User: The target is an acetyltransferase with this sequence: MNNDIDFGDLSKEHWIESLSDGTPVLIRPLREPDRERDHEFVGHVSYELRRFRFLAGFSGEASSFFERLMNVDYHHRMAYVALMHDGGQLCEIGESRYAAVPGSKNCECAVAVSEPWQRKGLGRLLMNHLIIAARSNGYERMISRDLSNNYGMHRLAKALGFSSHYLAGDVTEIIHELDLHG

The starting design is a 73-residue minibinder: MSELKKRHNRIMKALSKFDLNDDEKDIIIFAALVYQKIKDSGTDDEDDPDYKGLVKLLKTLEVIIKEKEEEAQ

Computed backbone of the complex, before any changes:
Amino acid sequence: MNNDIDFGDLSKEHWIESLSDGTPVLIRPLREPDRERDHEFVGHVSYELRRFRFLAGFSGEASSFFERLMNVDYHHRMAYVALMHDGGQLCEIGESRYAAVPGSKNCECAVAVSEPWQRKGLGRLLMNHLIIAARSNGYERMISRDLSNNYGMHRLAKALGFSSHYLAGDVTEIIHELDLHG
Amino acid sequence: MSELKKRHNRIMKALSKFDLNDDEKDIIIFAALVYQKIKDSGTDDEDDPDYKGLVKLLKTLEVIIKEKEEEAQ
Repeated sequence: MNNDIDFGDLSKEHWIESLSDGTPVLIRPLREPDRERDHEFVGHVSYELRRFRFLAGFSGEASSFFERLMNVDYHHRMAYVALMHDGGQLCEIGESRYAAVPGSKNCECAVAVSEPWQRKGLGRLLMNHLIIAARSNGYERMISRDLSNNYGMHRLAKALGFSSHYLAGDVTEIIHELDLHG
Repeated sequence: MSELKKRHNRIMKALSKFDLNDDEKDIIIFAALVYQKIKDSGTDDEDDPDYKGLVKLLKTLEVIIKEKEEEAQ
């Protein structure tokens, strides 16, 4: 009988994933009710914040920054959050994003994992969901532009099958590319 | 497993009576998905991280139910 809470097709938008230490996390698309939780998370991932600002098209105005982070349409701008619970409250511990490159079938991506939760496989899980979404939305290539000394992203990109190269004439940045058609 | 199943089902039924905010709904979704994962794996190991996680989620939901019942008077 339909008097109980109807969870319907929750598996379409929600995934329970396990970190390498067995910790369960909920991964799903970012939604408007996440606003304060996402604000708190982003405030603690200071290095990756520059990349999130770039993808969100942030102009540097404080009020526009958080509005732009929440400005996802699940097609041209996509975001996945990873949630765990602590004492009955959901906490965001990771996030992946892409934004379409105008005039192309490319998208640019970024991923951030809260420091206590790093090196447990969460970055790979978040990127896998993002890659599936980008492929499903018709993008042909996913690009990450990172500083050459971001060795964590380099290792993750390699594990995910990205190929990597320096910008012509610029060894301070590395480009990771993934062909989404295979 | 039968005690965990009874606890889970009782809690979900009790929650269906209340208006829930978005955070409460996410906790319920998390619990439902972890419960389904445990069912699909067939584990009864109380030391399993999924089992322990579900117990914590259910305790949180029980607190929510108590708070809702006190508000309803």

How does it sit on the target?

Model: Mainly through its second helix. Binder Phe30 lies against target strand residues Ile16, Pro24, Val25, Leu26, Met84 and Leu90, while binder Asp23 and Asp26 form salt bridges with target Arg37 and Arg28, respectively. The third helix reaches target Gly22, His85 and Gly88. All structures and outcomes here are computed, not measured. Each candidate is built on the best design so far, the baseline, and compared with it.

User: Binder Lys37, in the second helix, hydrogen-bonds to target Ser18. With leucine in its place, would the binder hold on more firmly?

Model: No, less firmly, the prediction says. No reliable placement emerges, but leucine's side chain cannot hydrogen-bond, which may contribute.

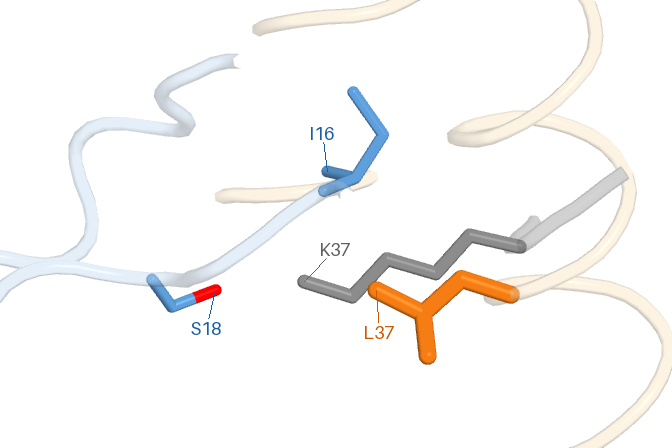
Leucine in place of Lys37 near target Ile16 and Ser18, with the old side chain gray, the new one orange and target residues blue. Each close-up shows one of several predicted models, with close polar atoms joined by dashes; only those that persist from model to model count as bonds in the text.

User: Lys56, in the binder's third helix, grazes target His85. Would threonine in its place be preferred over the baseline?

Model: Yes, it is predicted to bind better and becomes the baseline. Thr56 rests against target His85, so a shorter, uncharged side chain may fit that ring more closely.

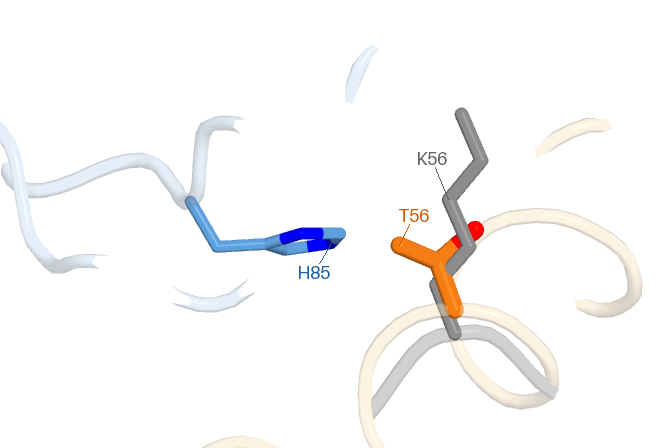
Threonine in place of Lys56, with target His85.

User: I'm tempted to drop methionine in place of Leu57, which also contacts target His85. Would I miss a better binder?

Model: No, drop it; predicted binding declines. The binder's position becomes uncertain, and perhaps flexible methionine fits less snugly than branched leucine.

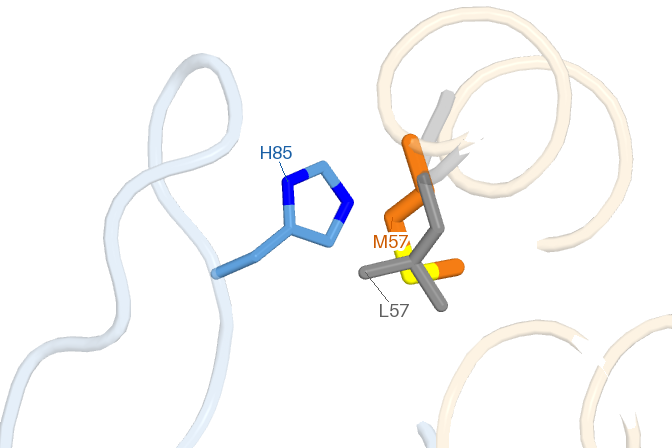
Methionine in place of Leu57, with target His85.

User: Binder Phe30 covers the target's hydrophobic strand patch, and binder Leu33 meets target His14 and Ile16. Does glutamate in place of Phe30, with isoleucine in place of Leu33, impair binding?

Model: Yes, predicted binding is severely impaired, with no dependable arrangement of the complex. Putting a charge against a nonpolar surface is the likely cause, though this candidate cannot separate the substitutions.

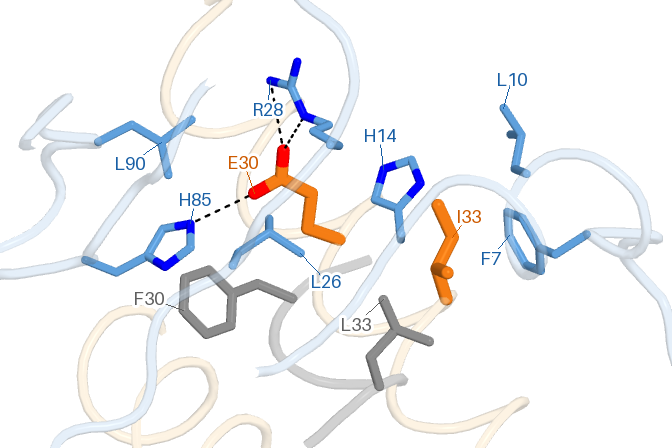
Glutamate in place of Phe30 and isoleucine in place of Leu33, with target residues including His14, Leu26 and Leu90.

User: Binder Asp22, in the second helix, touches target Pro33, and binder Leu57 touches target His85. Would you keep a candidate with leucine in place of Asp22 and histidine in place of Leu57?

Model: Drop it; computed binding suffers badly. The modelled complex is too uncertain to show which substitution is responsible.

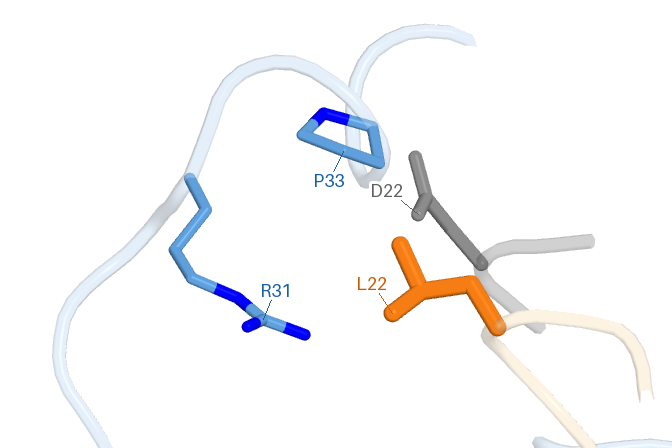
Leucine in place of Asp22, with target Arg31 and Pro33.

User: Is threonine in place of Lys37, the hydrogen-bond partner of target Ser18, a neutral change?

Model: No, it is predicted to be very detrimental, and the binder finds no clear seat. Threonine and leucine are both shorter than lysine, so reach may matter here.

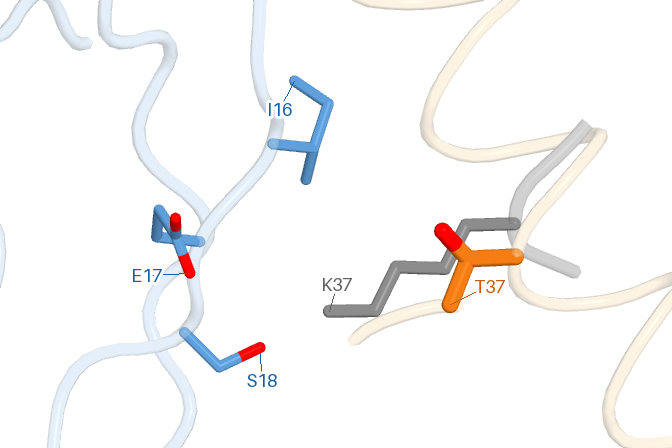
Threonine in place of Lys37, with target Ile16, Glu17 and Ser18.

User: With lysine in place of Leu33, which lies against target His14 and Ile16, would the grip be firmer?

Model: No, it is expected to weaken. Lys33 keeps those neighbours and adds a hydrogen bond to the backbone of target Ser11, but that probably doesn't repay the cost of partly burying a charge.

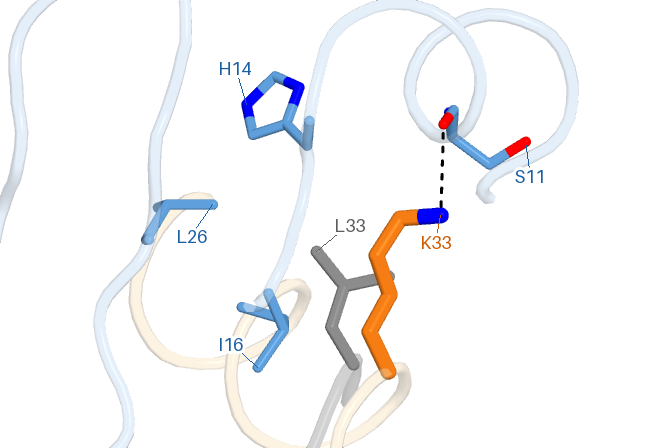
Lysine in place of Leu33, with target Ser11, His14, Ile16 and Leu26.

User: Lys39, in the binder's second helix, has no lasting target contact. Would glutamate in its place be preferred?

Model: No; neither version is predicted to bind better, so the baseline stays. Glu39 also lacks a steady partner, which probably explains why reversing the charge matters little.

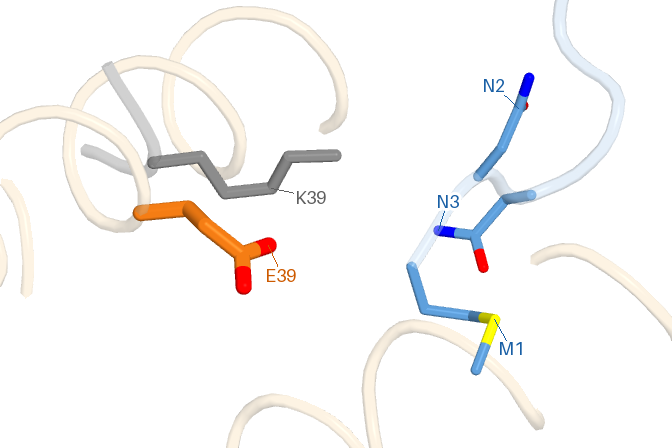
Glutamate in place of Lys39, with target Met1, Asn2 and Asn3.

User: Would skipping asparagine in place of Asp22, beside target Pro33, mean missing a better binder?

Model: No, predicted binding is about the same, and aspartate stays. Asn22 still meets target Pro33, suggesting that this contact needs no negative charge.

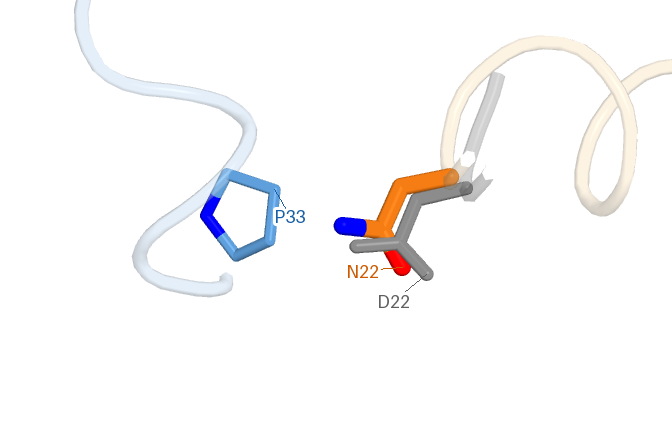
Asparagine in place of Asp22, with target Pro33.

User: Binder Ile27 leans on target Leu90 from the second helix. Does glutamine in its place impair binding?

Model: Yes, modelled binding is impaired. The new contacts are unresolved, but a polar amide is plausibly a poor partner for leucine.

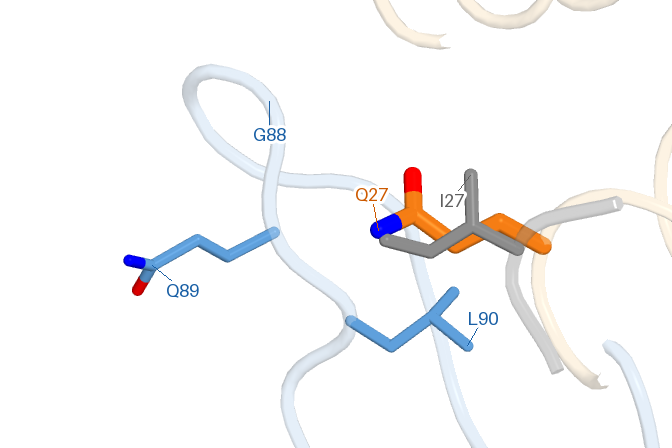
Glutamine in place of Ile27, with target Gly88, Gln89 and Leu90.

User: Would you keep histidine in place of Lys39, which lacks a steady contact, together with glutamine in place of Leu57, which meets target His85?

Model: Drop the pair; predicted binding suffers, and no trustworthy placement results. Losing Leu57 is the likelier cause, since methionine there also hurts and position 39 tolerates glutamate, but neither substitution is isolated.

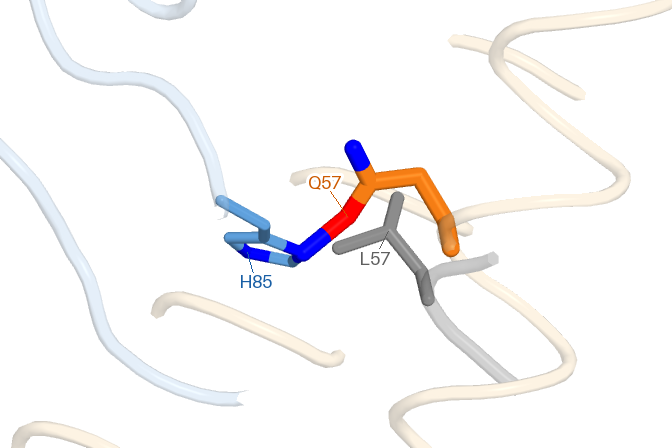
Glutamine in place of Leu57, with target His85.

User: Ser16, in the binder's first helix, has no regular target partner, while binder Asp22 meets target Pro33. Is lysine in place of Ser16, plus alanine in place of Asp22, neutral?

Model: No, it is predicted to be beneficial, and both join Thr56 in the baseline. Lys16 brushes target Asp4, and Ala22 stays against target Pro33. Weak charge attraction or a less polar neighbour for proline could help, but neither substitution can take sole credit.

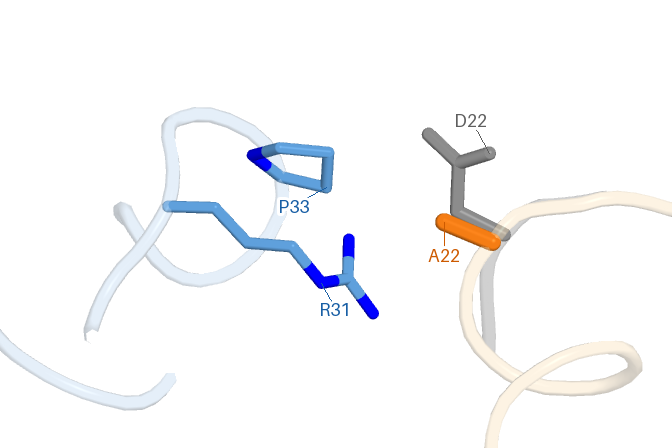
Alanine in place of Asp22, with target Arg31 and Pro33.

User: Would tyrosine in place of Ile27, the neighbour of target Leu90, make the binder hold more firmly?

Model: No, far less firmly in the prediction. Tyr27 still reaches target Leu90, but the binder shifts: its Ala22 moves from target Pro33 to Arg31, and its Phe30 loses target Ile16 and Pro24. The ring seems too bulky for this spot.

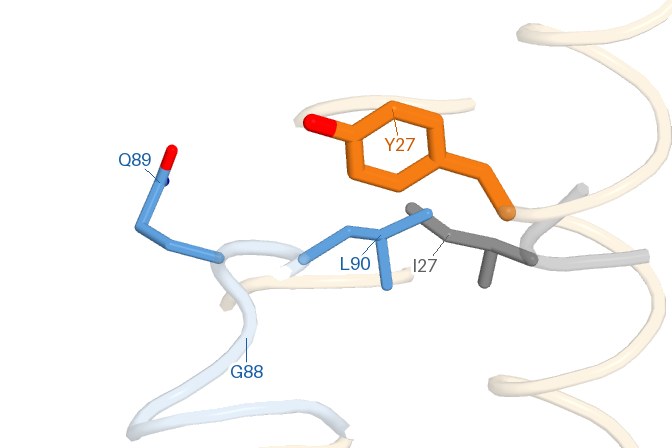
Tyrosine in place of Ile27, with target Gly88, Gln89 and Leu90.

User: Binder Ile29, in the second helix, contacts target Leu10 and His14. Would alanine in its place be preferred?

Model: No, the baseline is predicted to bind far better. Ala29 only skims target Phe7 and Leu10, so a methyl group probably leaves too much space unfilled.

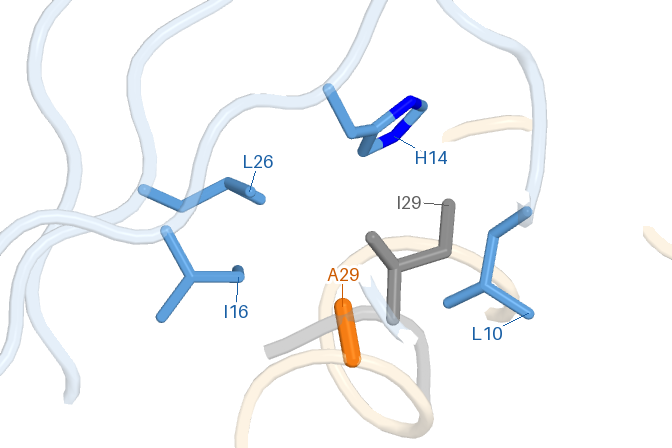
Alanine in place of Ile29, with target Leu10, His14, Ile16 and Leu26.

User: Binder Lys25 has no steady contact, while nearby Phe30 covers the target's strand patch. If I drop the candidate with arginine in place of Lys25 and leucine in place of Phe30, do I miss a better binder?

Model: No, drop it; computed binding declines sharply. Arg25 reaches target Leu10, but Leu30 contacts only target Met84 and His85, and the binder shifts, taking its Ile27 off target Leu90. Leucine probably cannot span the patch as the ring does, though arginine may share the blame.

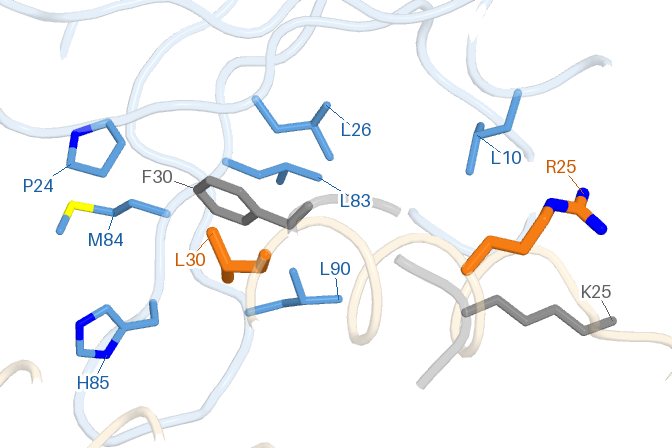
Leucine in place of Phe30 and arginine in place of Lys25, with target residues including Leu10, Met84 and His85.

User: In the baseline, Met12 of the binder's first helix touches target Phe7. Does tryptophan in its place impair binding?

Model: Yes, greatly, according to the prediction. Trp12 meets target Ile5 instead, and binder Ile28 also loses target Phe7. The large ring may disrupt packing around that residue.

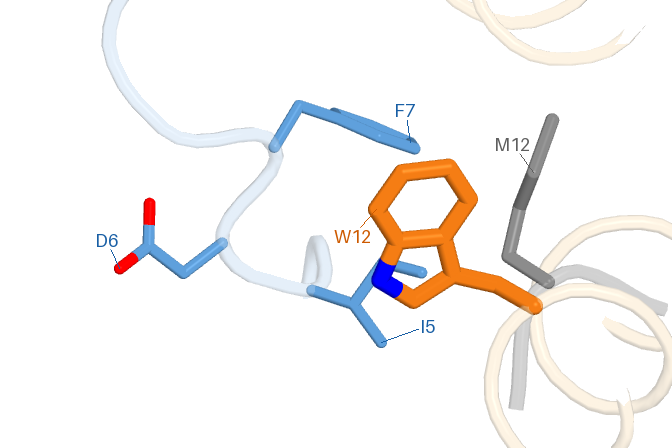
Tryptophan in place of Met12, with target Ile5, Asp6 and Phe7.

User: Asp50, in the binder's third helix, lightly touches target Ser18, Gly22 and Pro24. Would you keep phenylalanine in its place?

Model: Keep it; predicted binding improves greatly, making this the baseline. Phe50 settles against target Ile16, Ser18 and Pro24, probably extending the hydrophobic contact beside binder Phe30. Binder Thr56 gains a hydrogen bond to target His85. Binder Lys37 loses its bond to target Ser18, so that bond appears dispensable in this setting.

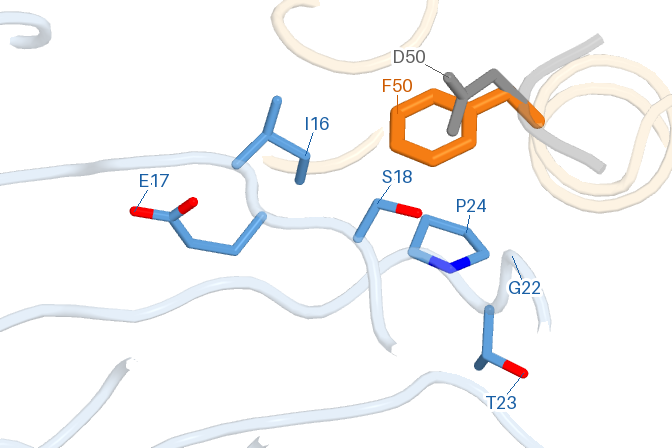
Phenylalanine in place of Asp50, with target residues including Ile16, Ser18 and Pro24.

User: Which design comes out best overall?

Model: The one carrying Lys16, Ala22, Phe50 and Thr56, which has a confidently modelled interface and is predicted to bind far better than the start: MSELKKRHNRIMKALKKFDLNADEKDIIIFAALVYQKIKDSGTDDEDDPFYKGLVTLLKTLEVIIKEKEEEAQ

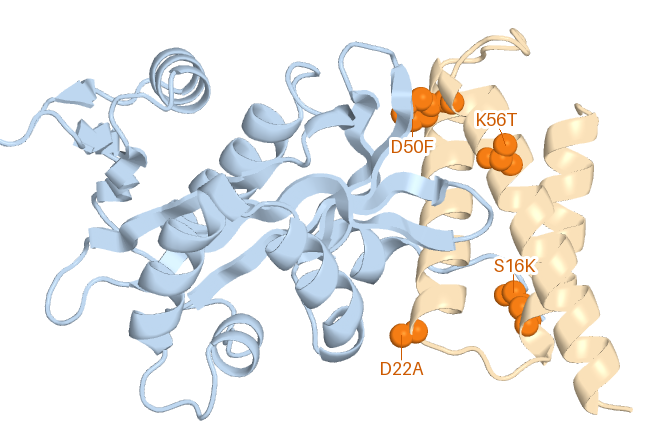
The final complex, with the target pale blue, the binder pale orange and side chains that differ from the start as orange spheres.

User: What does this target want from a binder?

Model: The predictions favor broad hydrophobic cover of the target's strands around Ile16 and Pro24, supplied by binder Phe30 and Phe50. Around those rings they favor medium-sized nonpolar binder residues: Ile27 on target Leu90, Ile29 on target Leu10 and His14, Leu33 on target His14 and Ile16, and Leu57 on target His85.

Among the binder's polar residues, they favor a long lysine at 37, now against target Ile16, and a compact threonine at 56 beside target His85. Binder Asp23 pairs with target Arg37, and binder Asp26 with target Arg28 and Arg31, though no candidate tests those salt bridges. Binder positions 22 and 39 allow some variation.

The predictions argue against putting charged or polar groups into the hydrophobic contacts, shrinking binder Ile29 or probably Phe30, and placing bulky rings at binder positions 12 and 27.